User: What is the target, and where does the binder sit?

Expert: It is a Mycobacterium S-adenosyl-L-methionine-dependent methyltransferase, possibly just one domain. The site combines a helix bearing acidic and small nonpolar side chains with neighbouring loops that expose their backbone.

User: Here is the target: MLDEQMVAKMQALDAETAATVQHMRSYQAVRTNFFDTYFADAVADGIRQVVILASGLDSRAYRLDWPAGTTVYEIDQPQVLAYKSATLAGNGVTPSADRREVPIDLRLDWPAALRAAGFDPTARTAWLAEGC

Here is the starting antibody Fv: VH: QVQLQQSDAELVKPGASVKISCKASGYDFTIGMIHWVKQKPEQGLEWIGYIYTGIGRPKYNEKFKGKATLTADKSSSTAYMQLNSLTSEDSAVYFCKMERPGYWGQGTTLTVSS VL: DIVMTQSQKFMSTSLGNRVSVTCKASQNVNKYLAWFQQKPGQSPKTLIYSASSRYSGVPDRFTGSGSGTDFTLTINNVQSEDLAEYFCQQNYGKTYTFGGGTKLEIK

This is the structural model for those sequences.
Amino acid sequence: MLDEQMVAKMQALDAETAATVQHMRSYQAVRTNFFDTYFADAVADGIRQVVILASGLDSRAYRLDWPAGTTVYEIDQPQVLAYKSATLAGNGVTPSADRREVPIDLRLDWPAALRAAGFDPTARTAWLAEGC
Amino acid sequence: QVQLQQSDAELVKPGASVKISCKASGYDFTIGMIHWVKQKPEQGLEWIGYIYTGIGRPKYNEKFKGKATLTADKSSSTAYMQLNSLTSEDSAVYFCKMERPGYWGQGTTLTVSS
Amino acid sequence: DIVMTQSQKFMSTSLGNRVSVTCKASQNVNKYLAWFQQKPGQSPKTLIYSASSRYSGVPDRFTGSGSGTDFTLTINNVQSEDLAEYFCQQNYGKTYTFGGGTKLEIK
């Protein structure tokens, strides 16, 4: 469930692009076609920084053919991200974007962890919360 | 092996339309992004647009809106570019290109001649 | 549109030398800059993305540098097969745009 406190943290971190964030509040499993359409529209609008909260083990978002230089931040628990990274490496999968892991419990200060991973708060950003 | 195979050279008259194909193999067409690029002799490269082939969603260079139409056919893994109302200014080599891993098609030469 | 300027249309060098091809953007494109190589009679080949990242299979004697508005492709130890035209491209703006190209010739 994506709660109001998490939404407020997202908006404070990237206020200029917060209005373009489309939340699929916990009611909807985001389908592959919906993700593809959402991201296709974002990149067509010039967005090159993407943040995926609670990304889980879904590898399909990494296989989208992103514009060169696009950075995709994944924020999830360390165990989830470590398993995903090992699985992708074990299968020889090359990310289509600059994939950056932000291993942290979402109840903690993940905005600070995100900035430490290289997040640019002045860049327009596409936000997606999965599994909430 | 990833490949982009484009259709053969075209010789057409002014005012006609042409549809250039770009067949992808070894590439996941359901999530792919295919760009189209124009190259005139001695004038360098000009970006026409791209299409996300799985959902059929294009983005155009404003200069080419109305001139070019980008489509995709998932069942044949083929991207298409149609050029309308051809003039001699449309004579060029046209390339399709993947966003990643950066493979280019072999090019399709279009000659518009009266 | 963001104008990409390659001020040198032609450059000449000798085998083994270092050459630098420059590209200037009319406005800040951050790191979103690519370099392409086109040998005579061939399709372009992508060399560099994100200003400095090499595609797989590109020799390490090709290096990209710069950010913002000023970018450089450096070719160390120039080889005969490097005879080509080199283009920069930005993919930051609403419309992607190419530089006018720089032809590298070998004396």

How should I read the comparisons?

Expert: All structures and binding changes are computed predictions, not measurements. Each mutant is made from, and compared with, the incumbent, the best design so far. Numbering is sequential along each chain, and antibody residues are marked VH or VL.

User: VH Ile31 rests against target Arg63 and shares a backbone hydrogen bond with Asp65. VH Tyr52 contacts target Ala40, Val43, Leu64 and Asp65, hydrogen-bonding to Asp65's backbone. Is VH Ile31→Asn with VH Tyr52→Phe bad news for binding?

Expert: Yes, predicted binding suffers badly, and the start remains the incumbent. No reliable pose emerges. Phenylalanine lacks tyrosine's hydrogen-bonding hydroxyl, a possible cause, though this pair alone cannot assign blame.

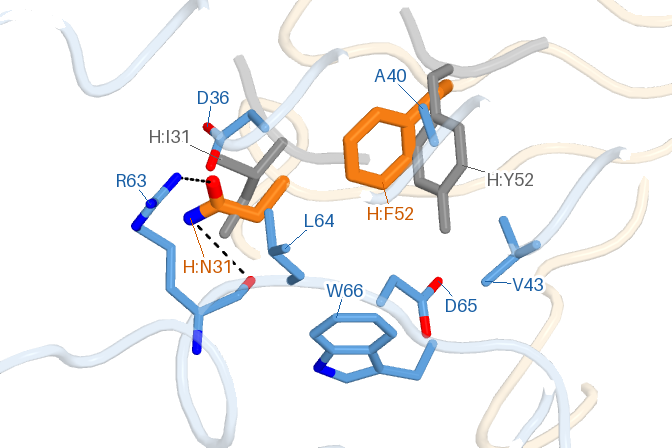
VH Tyr52→Phe and VH Ile31→Asn, with old side chains gray, new ones orange, and target residues including Ala40, Arg63 and Asp65 blue. The close-ups each come from a single predicted structure, whose polar contacts are dashed; the text follows the consensus of the predictions, so the two can differ.

User: Is VH Ile31→Asn alone, at that contact with target Arg63 and Asp65, likely to hurt the interaction?

Expert: No, it is predicted to help, and this mutant becomes the incumbent. Asparagine keeps both contacts and adds a hydrogen bond to target Arg63, which may account for the gain here. The previous loss therefore points to VH Tyr52→Phe.

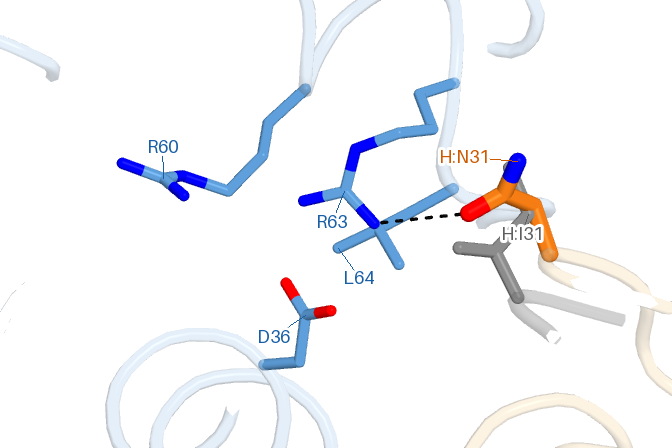
VH Ile31→Asn with target Asp36, Arg60, Arg63 and Leu64.

User: VH Asn31 bonds to target Arg63, while VH Glu99 lies against target Asp65, Pro67 and Ala68, hydrogen-bonding to Ala68's backbone. Categorise VH Asn31→Ile with VH Glu99→Trp: affinity-enhancing, reducing or neutral.

Expert: Strongly affinity-reducing, by prediction. The complex is too uncertain to read contacts from, but tryptophan may crowd the loop, and it cannot accept a hydrogen bond as glutamate does.

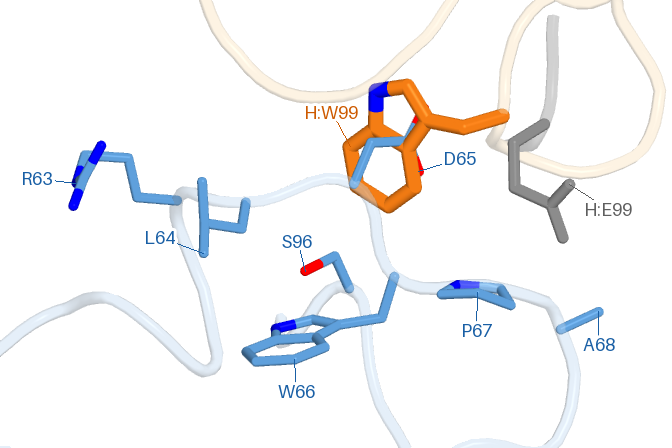
VH Glu99→Trp, overlaid on the earlier pose, with target Asp65, Pro67 and Ala68.

User: VH Arg100 touches target Ser96 and hydrogen-bonds to its backbone and to Asp65. VL Tyr49 leans on target Ala68. True or false: VH Arg100→Leu with VL Tyr49→Gln strengthens binding.

Expert: False; modelled binding gets much weaker, with no dependable placement. Losing arginine's long polar reach, tyrosine's flat packing surface, or both could be responsible.

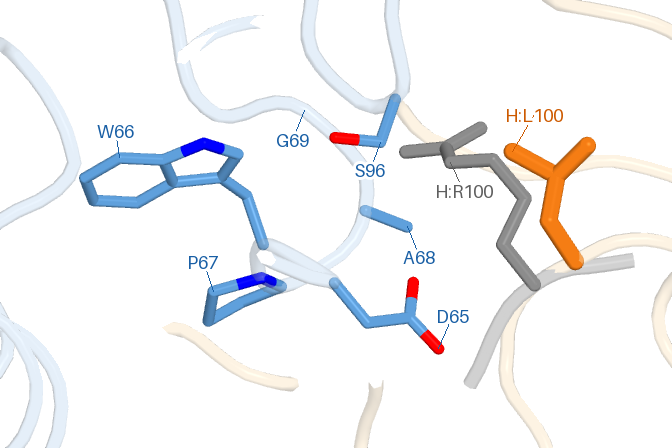
VH Arg100→Leu, overlaid on the earlier pose, with target Asp65, Ala68 and Ser96.

User: VH Arg57 touches target Thr37 and forms a salt bridge with Asp41, and VH Asn31 bonds to target Arg63. Is binding gained or reduced with VH Asn31→Glu and VH Arg57→Lys?

Expert: Reduced, in the prediction, although glutamate forms a salt bridge with target Arg63 and lysine keeps the one with Asp41. Position 57 of VH loses its packing against target Thr37, as VH Tyr52 does against target Val43. Charge pairing may not make up for the looser fit.

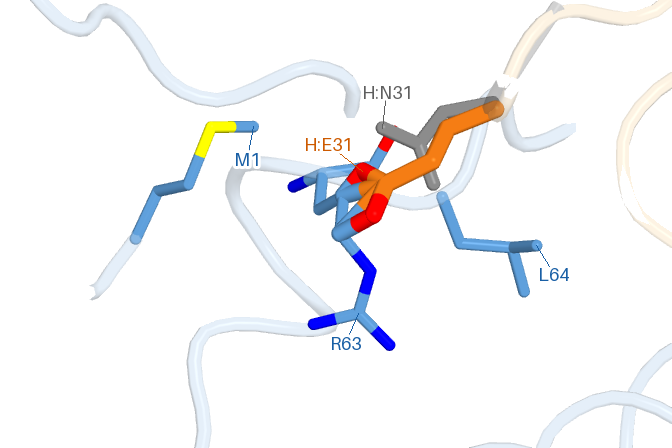
VH Asn31→Glu with target Met1, Arg63 and Leu64.

User: VH Tyr52 currently covers target Ala40 and Val43 and bonds to Asp65's backbone. Does VH Tyr52→Ile improve affinity?

Expert: No, predicted affinity drops sharply, and no convincing complex forms. Isoleucine and phenylalanine both fare badly here, suggesting that hydrophobic bulk is insufficient without the hydroxyl reaching the target backbone.

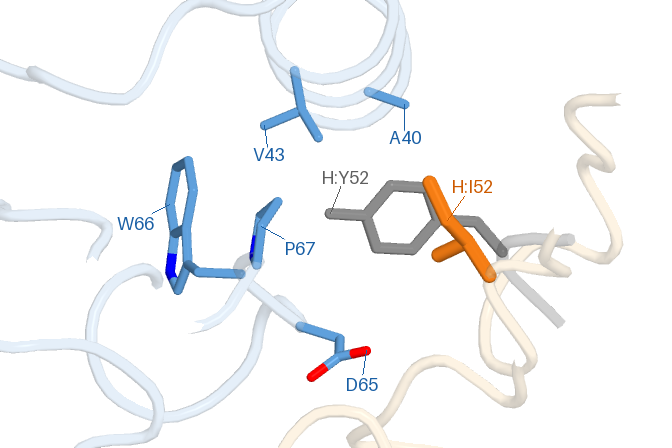
VH Tyr52→Ile with target Ala40, Val43 and Asp65.

User: VL Ser50 hydrogen-bonds to target Gly69's backbone, and VL Asn91 to target Arg48 and the backbone of Ala68. Is VL Ser50→Gln with VL Asn91→Asp bad news?

Expert: Yes, computed binding suffers greatly, leaving the pose unresolved. Glutamine may be too long for serine's spot, while aspartate replaces a hydrogen-bond donor with a charge that backbone carbonyls would disfavour.

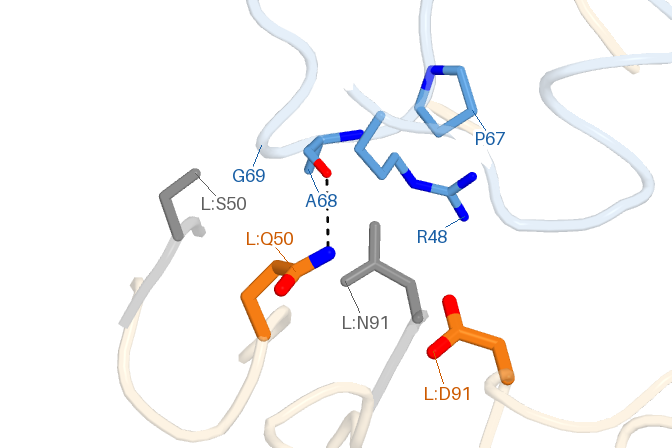
VL Asn91→Asp and VL Ser50→Gln with target Arg48, Pro67, Ala68 and Gly69.

User: VH Met33 nestles against target Asp65 and Pro67, and VL Tyr96 hydrogen-bonds to target Arg48. Is VH Met33→Glu with VL Tyr96→Asp likely to hurt?

Expert: Yes, it is expected to hurt considerably. No trustworthy pose is available, but glutamate could repel target Asp65, and aspartate may be too short to reach Arg48.

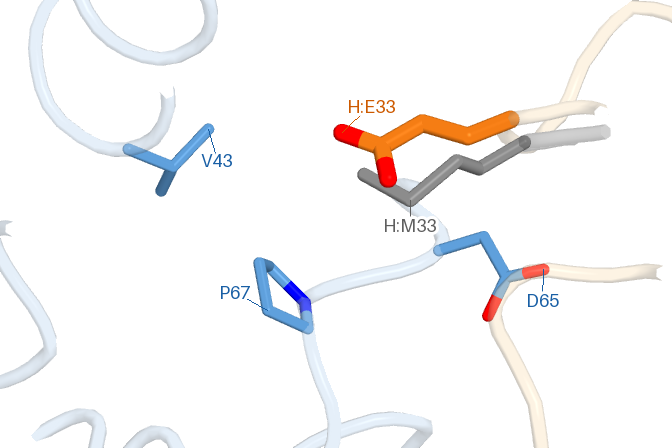
VH Met33→Glu, overlaid on the earlier pose, with target Val43, Asp65 and Pro67.

User: VH Asn31 bonds to target Arg63, and VH Glu99 to target Ala68's backbone. How would you categorise VH Asn31→Lys with VH Glu99→Leu?

Expert: As markedly affinity-reducing in the prediction, without a settled binding arrangement. Lysine would bring a positive charge near target Arg63, and leucine cannot make glutamate's hydrogen bond. Either might matter.

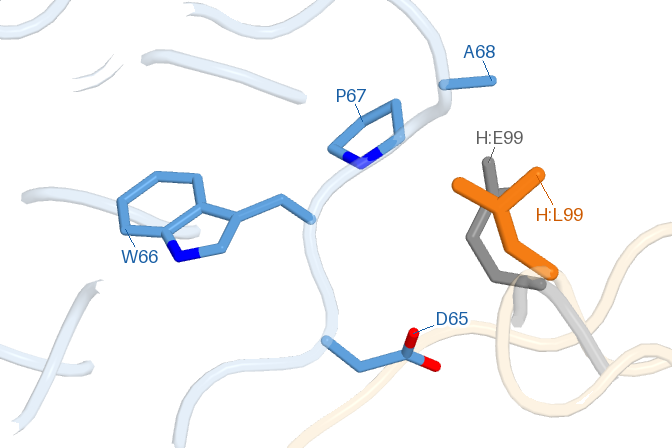
VH Glu99→Leu with target Asp65, Trp66, Pro67 and Ala68.

User: VH Lys59 touches target Ala44 and hydrogen-bonds to its backbone. True or false: VH Lys59→Trp strengthens binding.

Expert: False; predicted binding gets weaker. Tryptophan still touches target Ala44 but loses the hydrogen bond. Lysine's flexible amine probably suits the exposed carbonyl near this helix's end better.

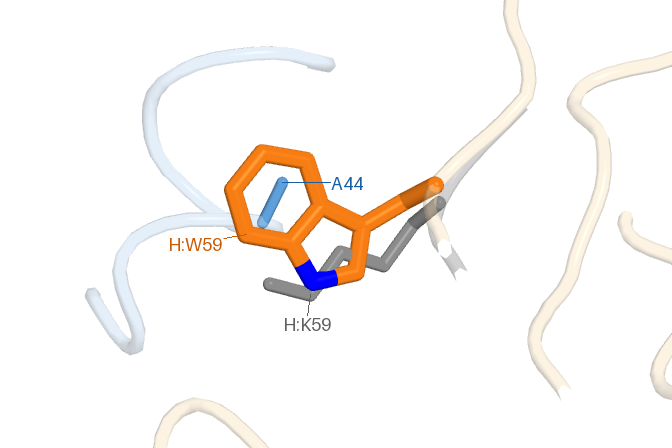
VH Lys59→Trp with target Ala44.

User: VL Ser50 bonds to target Gly69's backbone, and VL Tyr55 just grazes target Ala68. Is binding gained or reduced with VL Ser50→Ile and VL Tyr55→Phe?

Expert: Reduced, as modelled. Isoleucine only brushes target Ala68 and Gly69, and phenylalanine makes no lasting contact. VL Asn91 loses its bond to target Ala68, and VH Tyr52 its contact with target Val43. These losses apparently outweigh relieving a like-charge approach between VL Lys31 and target Arg100.

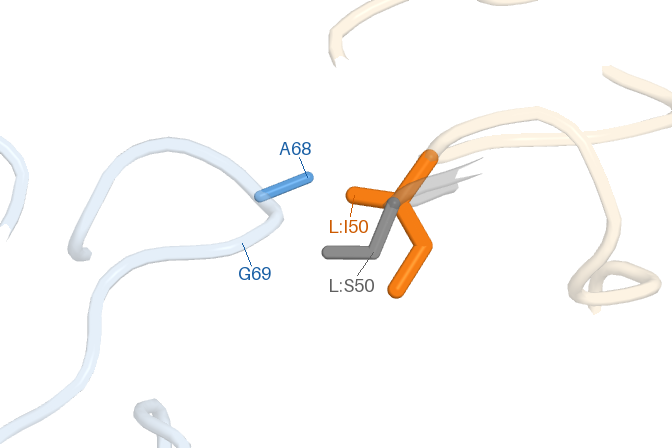
VL Ser50→Ile with target Ala68 and Gly69.

User: From those same contacts with target Gly69 and Ala68, does VL Ser50→Tyr with VL Tyr55→Ser improve affinity?

Expert: No, computed affinity drops steeply, and the antibody cannot be placed with confidence. Every larger replacement for VL Ser50 so far accompanies a loss, suggesting limited room, though none is tested alone.

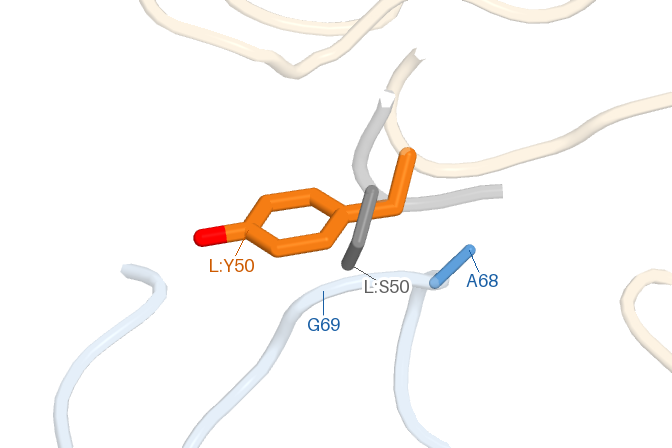
VL Ser50→Tyr with target Ala68 and Gly69.

User: Neither VL Val29 nor VL Ser53 consistently touches the target. Is VL Val29→Ile with VL Ser53→Lys bad news?

Expert: No, good news: predicted binding rises, and both mutations join VH Asn31 in the new incumbent. Neither new residue makes a steady target contact, so the contacts do not explain the gain.

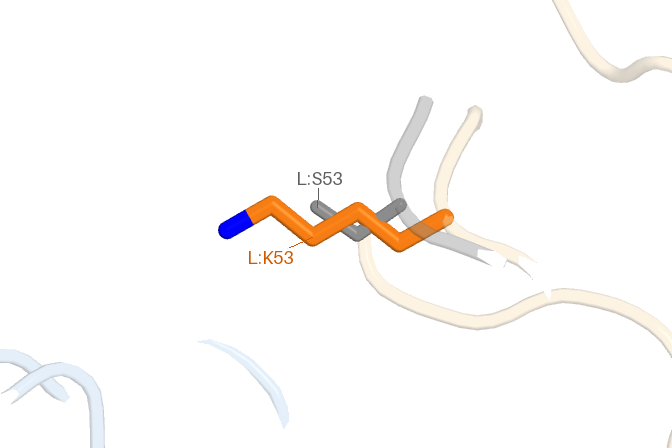
VL Ser53→Lys, with no target residue near enough to draw.

User: VH Pro101 has no stable target contact, and VL Tyr92 skims target Gly46. Is VH Pro101→Phe with VL Tyr92→Ser likely to hurt?

Expert: No, it is predicted to help, and both carry forward into the incumbent. Phenylalanine has no stable contact either, and serine only skims target Gly46 and Arg48. However, VH Arg100 trades its bond to target Ser96's backbone for bonds to the backbones of Tyr62 and Thr94. It also settles against target Asp65, where VH Met33 and VH Glu99 lose packing. The benefit may come from this rearrangement, but neither mutation can be credited alone.

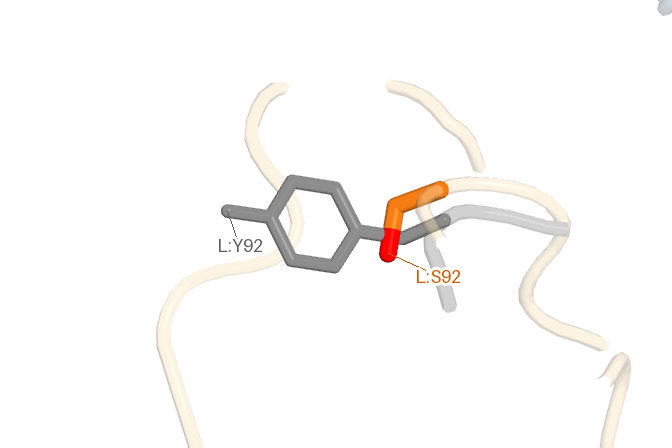
VL Tyr92→Ser, with no target residue near enough to draw.

User: VH Asn31 still hydrogen-bonds to target Arg63 and, backbone to backbone, to Asp65. Categorise VH Asn31→Ile in this incumbent.

Expert: About affinity-neutral, by prediction, so the incumbent stays. Isoleucine loses the bond to target Arg63 but rests against Arg63 and Leu64 and keeps the backbone bond. Asparagine's earlier advantage seems to depend on the surrounding design.

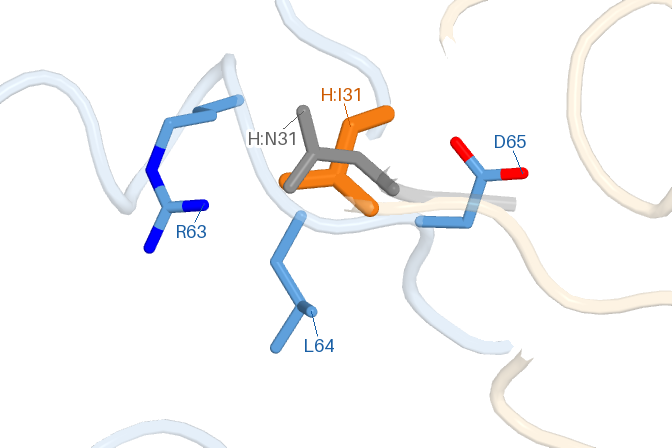
VH Asn31→Ile with target Arg63, Leu64 and Asp65.

User: Which design ranks best overall?

Expert: The one carrying VH Ile31→Asn, VH Pro101→Phe, VL Val29→Ile, VL Ser53→Lys and VL Tyr92→Ser. Its predicted binding is far better than the start's, and its interface is confidently modelled.

Its sequence is: VH: QVQLQQSDAELVKPGASVKISCKASGYDFTNGMIHWVKQKPEQGLEWIGYIYTGIGRPKYNEKFKGKATLTADKSSSTAYMQLNSLTSEDSAVYFCKMERFGYWGQGTTLTVSS VL: DIVMTQSQKFMSTSLGNRVSVTCKASQNINKYLAWFQQKPGQSPKTLIYSASKRYSGVPDRFTGSGSGTDFTLTINNVQSEDLAEYFCQQNSGKTYTFGGGTKLEIK

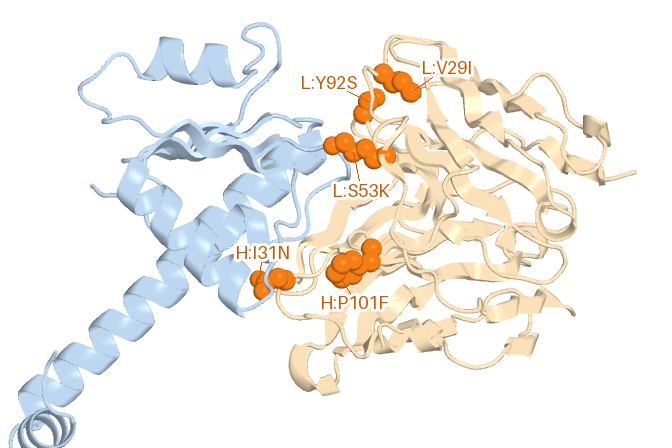
The final complex, with the target pale blue, the binder pale orange and side chains differing from the start as orange spheres.

User: What does this target want from a binder?

Expert: The predictions favour hydrogen bonds to its exposed backbone, backed by close packing. The clearest cases are tyrosine at VH 52, reaching target Asp65, and lysine at VH 59, reaching target Ala44. At VH 31, asparagine matches or beats isoleucine.

Paired mutations give less specific support for nonpolar VH Met33 against target Pro67, acidic VH Glu99 and neutral VL Asn91 bonding to target Ala68, long arginines at VH 57 and VH 100, and tyrosines at VL 49 and VL 96. A small residue seems preferable at VL 50, although its bond to target Gly69 is absent from the final interface.

The predictions argue against swapping backbone-bonding side chains for hydrophobic ones, crowding target Ala68 and Gly69, placing an acid against target Asp65 from VH 33, or giving up packing for a salt bridge.